The target is a CBM2 domain-containing protein from Streptosporangiaceae.

Target sequence: MRLTRFRPGRFEAEVTIENTGAAPLNQWYVQWMMPMGITMTRAWHGMKMQSGPVGMIHAPESSPRLAPGKKASARFTATLKKGEDRPRFTDVTCG

Starting binder: DFLEEFKEKAEEAEEAVKDDKNGKEFKKAVKKMIKKFEKYEKSGKKGKLDESDVSEALSVILSKMKGSPAAVKRQLRRLMMALFLAFWELIYR

Predicted starting complex, target first:
Amino acid sequence: MRLTRFRPGRFEAEVTIENTGAAPLNQWYVQWMMPMGITMTRAWHGMKMQSGPVGMIHAPESSPRLAPGKKASARFTATLKKGEDRPRFTDVTCG
Amino acid sequence: DFLEEFKEKAEEAEEAVKDDKNGKEFKKAVKKMIKKFEKYEKSGKKGKLDESDVSEALSVILSKMKGSPAAVKRQLRRLMMALFLAFWELIYR
Repeated sequence: MRLTRFRPGRFEAEVTIENTGAAPLNQWYVQWMMPMGITMTRAWHGMKMQSGPVGMIHAPESSPRLAPGKKASARFTATLKKGEDRPRFTDVTCG
Repeated sequence: DFLEEFKEKAEEAEEAVKDDKNGKEFKKAVKKMIKKFEKYEKSGKKGKLDESDVSEALSVILSKMKGSPAAVKRQLRRLMMALFLAFWELIYR
């Protein structure tokens, strides 16, 4: 995961997953922890889900599978309290 | 599966959490969430399970994290993530 744009009160981030395994991933996901007060607002090339500090991007229904050796990227926007510094995304997991 | 993983992490977290008033509320909320997941699964996904149920459970877990040692906080973060994955699996697969 990486921040691609940061402004007071809002940011944009990119999520990338690579299938380094030998089997395809069906309905891939990336999940992370983030600071309280962040609200994911829109997503592209993936579906956003969130509850409080738990964030997720998962595969779109149109392209759920990720073949071995392949990568997928998704992008999302979010709001946070003005005055908050760049968020840290921790405990990043995928499958 | 993710529901079983959530149950396992819940058991581990219950052992790590201090058995005080806040710990009892934590255990109640986790057990309630497990029962809701199980009811939804057993009903063939016809029961009620939505984001408000998840948010309620996460709020209690977050409240318990505030007073917890770093090792317990890490366990509770993992529990919250497992809970949300179980919700996603049951709703979306």

All structures and effects on binding described here come from computation, not experiment.

Q: Binder M81, in helix 4, rests against target Q31, W32, M33 and D91, with a backbone hydrogen bond to Q31. The binder's terminal R93 grazes target Q27. Is M81→K with R93→N a predicted upgrade or downgrade for binding?

A: A large downgrade, with no reliable bound arrangement. Burying lysine's charge may be costly. The starting binder remains the working design.

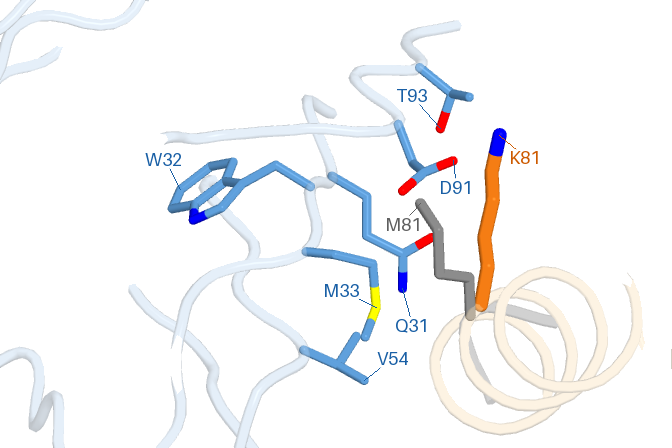
M81→K overlaid on the earlier pose near target Q31, W32, M33 and D91, with the old side chain gray, the new orange and target residues blue. Dashes in these pictures mark polar contacts in a single prediction; the description keeps to bonds found in a majority of the models.

Q: Binder R77 touches target M33 and forms a salt bridge with D91, while binder F84 covers target M49, Q50, S51, V54 and M56. Are R77→H and F84→L expected to strengthen engagement?

A: No, predicted engagement is far weaker, and docking becomes uncertain. Histidine, shorter and mostly neutral, probably cannot maintain the salt bridge.

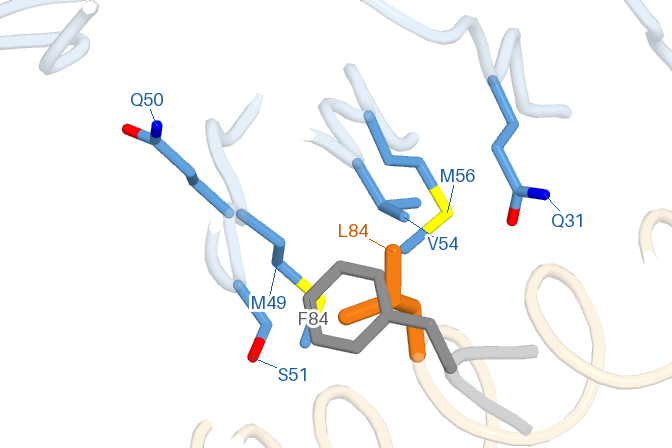
F84→L beside target M49, Q50, S51, V54 and M56.

Q: What is the computed consequence of M81→Y, against target Q31 to M33, together with R93→F, near target Q27?

A: Greatly reduced binding, without a credible complex. A rigid ring may not fit where flexible methionine does.

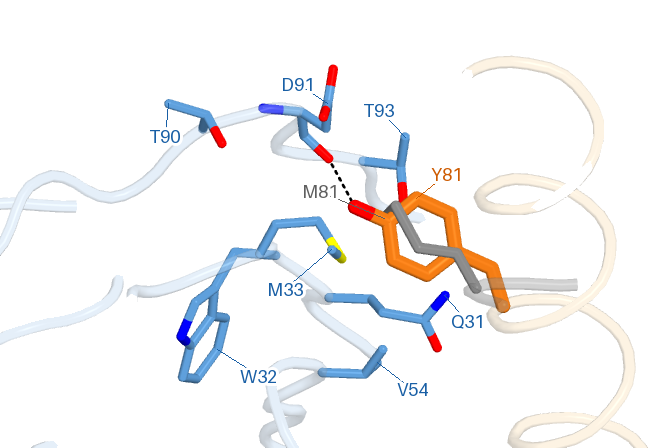
M81→Y among target Q31, W32, M33 and D91.

Q: Binder F2, in helix 1, touches target Y29, and binder L58, in helix 3, touches target S51. Do F2→S and L58→W disrupt the modelled association?

A: Yes, severely. Tryptophan reaches target S51, P53 and V54, but serine makes no lasting contact, and binder L62 leaves target M36 and P53. Either the missing phenyl ring or crowding by tryptophan could be responsible.

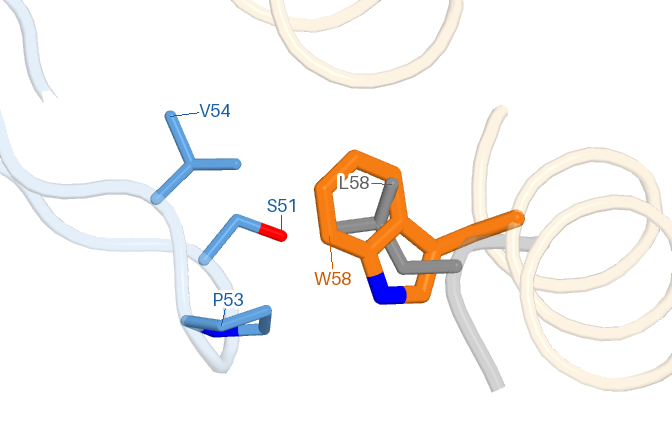
L58→W against target S51, P53 and V54.

Q: Does M81→I, facing target Q31 to M33 and D91, loosen the predicted hold when paired with R93→N, beside target Q27?

A: Yes, greatly. Isoleucine keeps target Q31 and M33 but misses W32 and D91, and asparagine only brushes Q27. Binder R77 also loses target M33. The shorter, branched isoleucine seems to lack methionine's reach.

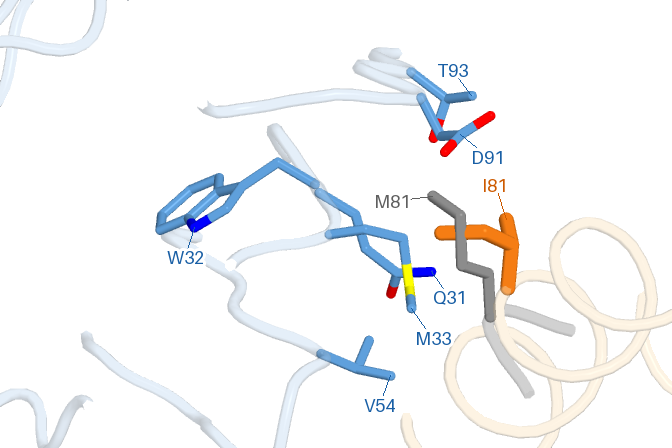
M81→I facing target Q31, W32, M33 and D91.

Q: Binder L85 lies against target Y29 and Q31, a helical turn from binder M81, which also touches Q31. Is predicted binding better after M81→Q and L85→Y, or not?

A: It is much worse, and the binder has no dependable placement. Glutamine may be too polar here, or tyrosine too bulky.

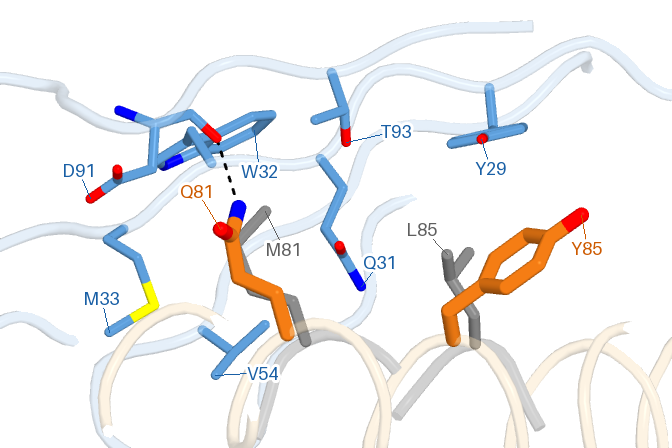
M81→Q and L85→Y near target Y29, Q31 and M33.

Q: At the same sites, over target Y29 and Q31 to M33, are M81→I and L85→I a computed upgrade or downgrade?

A: A steep downgrade, leaving no convincing complex. Both side chains remain hydrophobic, which suggests that shape matters too. Branching next to the backbone also tends to suit helices poorly.

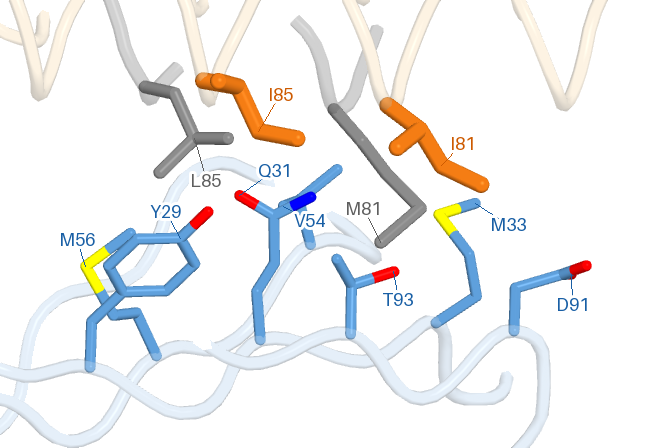
M81→I and L85→I over target Y29, Q31 and M33.

Q: Binder L62 contacts target M36 and P53, and binder R93 skims target Q27. Should L62→Y and R93→K give stronger predicted engagement?

A: No, about the same, so neither is kept. Tyrosine retains both partners and lysine settles against target Q27. These positions appear fairly tolerant.

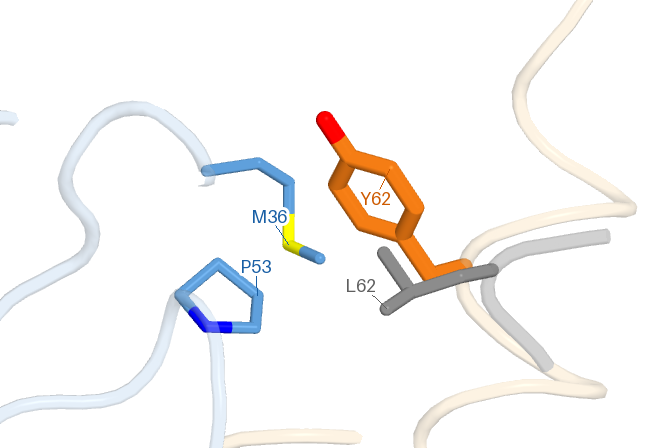
L62→Y beside target M36 and P53.

Q: What happens to modelled binding with M81→E, at the contact with target Q31 to M33 and D91, plus L85→I, over target Y29 and Q31?

A: It falls sharply, and no trustworthy docking emerges. Glutamate would put a negative charge beside target D91, so repulsion is plausible, though the isoleucine may contribute.

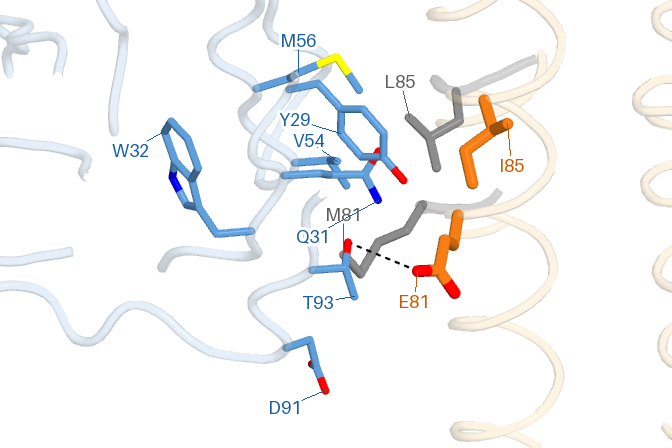
M81→E and L85→I near target Y29, Q31 and D91.

Q: In helix 3, binder E51 has no consistent target contact, and binder S55 only grazes target S51. Do E51→K and S55→D disrupt the predicted association?

A: No, they promote it, and both enter the working design. Lysine hydrogen-bonds to the backbone of target Q50, and aspartate to target S51, probably anchoring the helix along this strand. Binder Y92 also gains contacts with target Q27 and H58, while binder L58 eases off target S51.

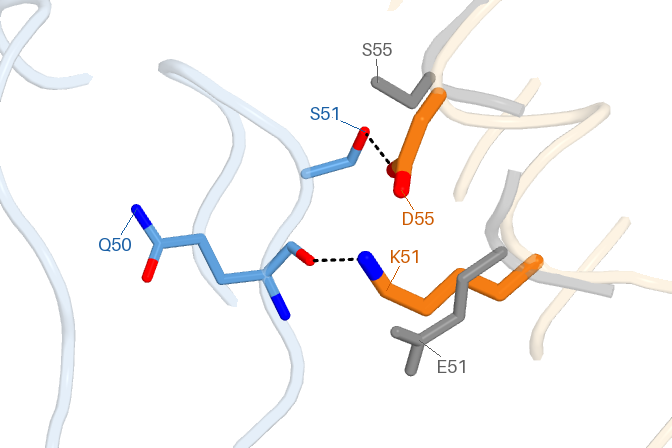
E51→K and S55→D alongside target Q50 and S51.

Q: Binder D55 now hydrogen-bonds to target S51, and binder L58 brushes target S51 and V54. Do D55→T and L58→T reduce the computed hold?

A: Yes, the hold is reduced. Binder T58 takes over hydrogen bonding to target S51, which binder T55 scarcely reaches. A neutral hydroxyl may be a poorer partner than aspartate's charged carboxylate.

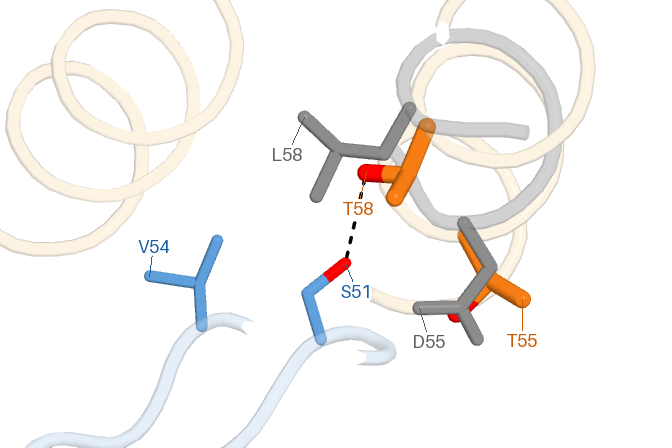
D55→T and L58→T near target S51 and V54.

Q: Binder L62 rests on target M36 and P53, while binder I91 has no regular target partner. Is modelled binding better after L62→N and I91→A?

A: Better, yes, and both join the working design. Asparagine only skims those target residues and alanine makes no lasting contact, so their own contacts do not explain the gain. It may be indirect: binder R93 now hydrogen-bonds to target Q27 and binder R77 presses against target D91, although binder Y92 loses its recent contacts.

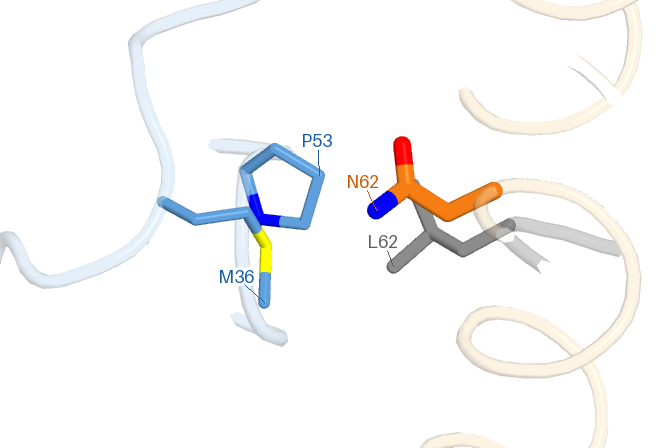
L62→N next to target M36 and P53.

Q: Binder V54 grazes target S51, the hydrogen-bond partner of binder D55. Are V54→Y and D55→Q an expected upgrade or downgrade?

A: A major downgrade. Tyrosine bonds to target S51, but glutamine loses contact, the binder shifts, and its K51 releases target Q50. One new hydrogen bond apparently cannot make up for the displaced pair.

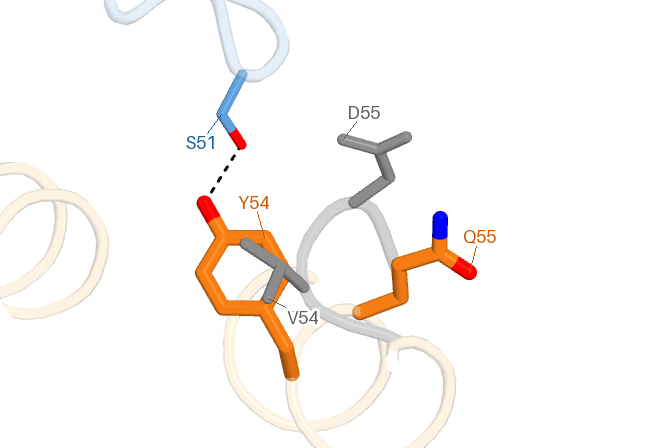
V54→Y and D55→Q around target S51.

Q: Binder K51 bonds to the backbone of target Q50, and binder F84 spans target M49 to S51, V54 and M56. Will K51→G and F84→I strengthen computed engagement?

A: No, it is about as strong, and the working design stands. Glycine loses the bond, while isoleucine keeps target M49, S51 and V54. Binder L58 closes onto target S51, P53 and V54, perhaps compensating.

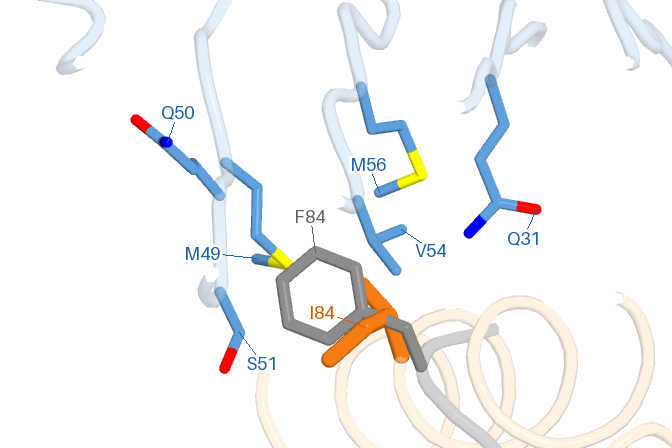
F84→I over target M49, S51, V54 and M56.

Q: Binder F87 shares target M49 with binder F84, which also covers the adjoining strand surface. What is the predicted effect of F84→L and F87→L?

A: Much weaker binding. Binder L84 keeps phenylalanine's partners, but binder L87 hardly reaches target M49, and binder F2 and W88 both lose target Y29. Removing both rings may unsettle the helix, though neither change is tested alone.

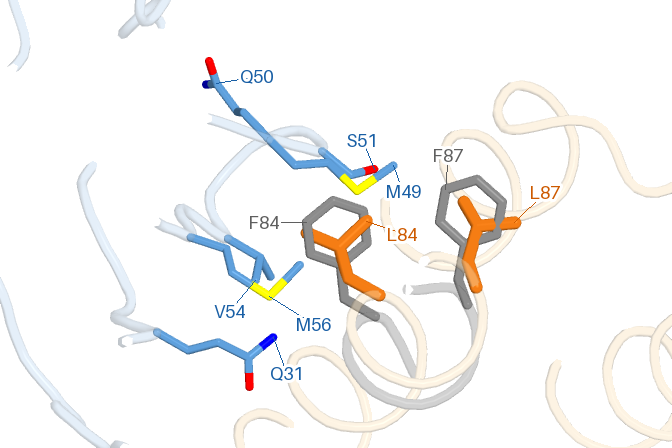
F84→L and F87→L near target M49, V54 and M56.

Q: Binder N62 lightly touches target M36 and P53, and binder R77 meets target M33 and pairs with D91. Do N62→Q and R77→H disrupt the computed association?

A: Yes, badly, with no reliable placement. Position 62 has accepted quite different side chains, whereas both histidine variants fare poorly, so loss of the salt bridge is the likelier cause.

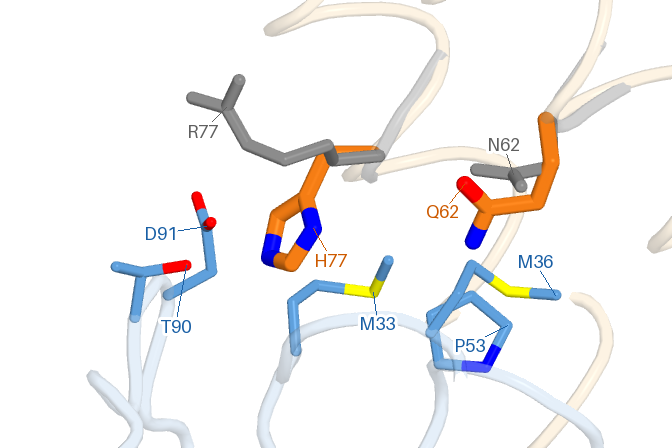
N62→Q and R77→H overlaid on the earlier pose near target M33, M36, P53 and D91.

Q: Binder L58 just brushes target S51 and V54, and binder K64 has no stable target contact. Do L58→I and K64→V loosen the predicted hold?

A: No, it becomes firmer, and the working design takes both. Isoleucine sits against target S51 and V54, while valine gains no partner. The closer fit may explain the gain, although an indirect effect of valine cannot be excluded.

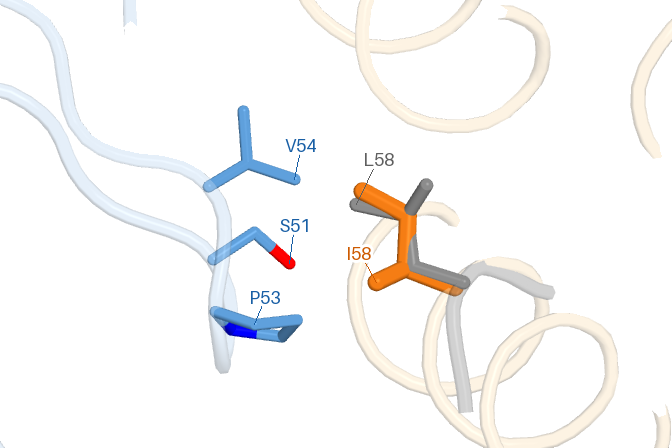
L58→I beside target S51, P53 and V54.

Q: Binder F2 touches target Y29, and binder L85 touches target Y29, Q31 and M56. Is expected binding better after F2→W and L85→Y, or not?

A: It is worse, so both are dropped. Tryptophan makes no sustained contact, tyrosine keeps only target Y29, and binder W88 loses target Q27. The larger side chains probably fit this corner poorly.

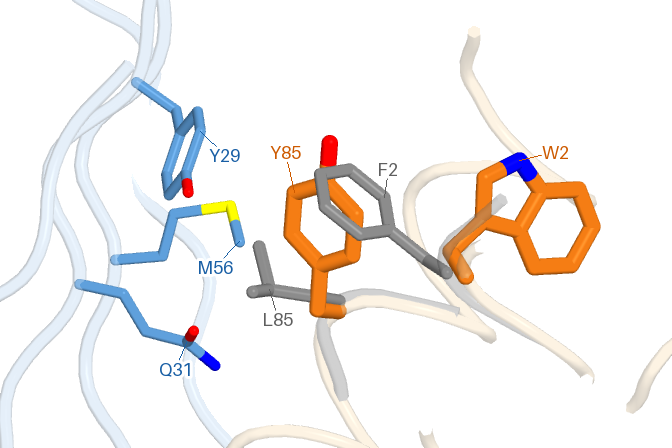
F2→W and L85→Y around target Y29, Q31 and M56.

The best design overall carries E51→K, S55→D, L58→I, L62→N, K64→V and I91→A, and is predicted to bind far better than the starting binder.

Final sequence: DFLEEFKEKAEEAEEAVKDDKNGKEFKKAVKKMIKKFEKYEKSGKKGKLDKSDVDEAISVINSVMKGSPAAVKRQLRRLMMALFLAFWELAYR

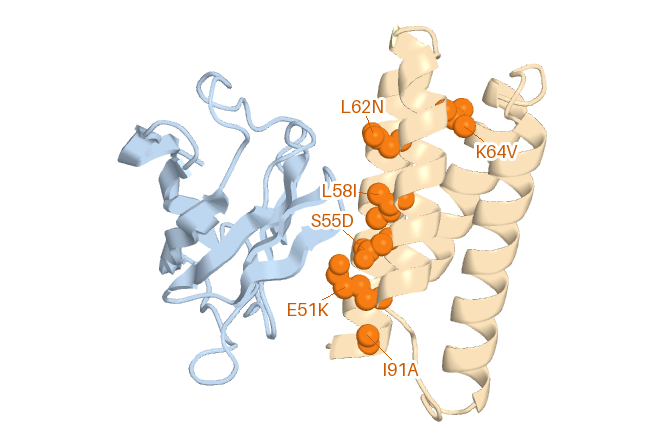
The final complex, with the target pale blue, the binder pale orange and the side chains that differ from the start as orange spheres.

The predictions favor a largely hydrophobic helix 4 laid across the target's strands. Binder position 81 suits flexible methionine against target Q31 to M33, and position 77 suits arginine paired with target D91. Binder F84, L85, F87 and W88, helped by F2, cover the surface around target Y29, M49 and M56, although isoleucine at 84 is tolerated in one pairing.

On helix 3, they favor binder K51 as a hydrogen-bond donor to target Q50, binder D55 as an acceptor for target S51, and compact, hydrophobic I58 against target V54. Binder position 62 is more permissive. The predictions disfavor charged, polar, branched or aromatic replacements for binder M81, histidine at 77, leucine at both 84 and 87, and larger rings at 2, 54, 58 or 85. Because every variant pairs two changes, these single-position preferences remain inferences.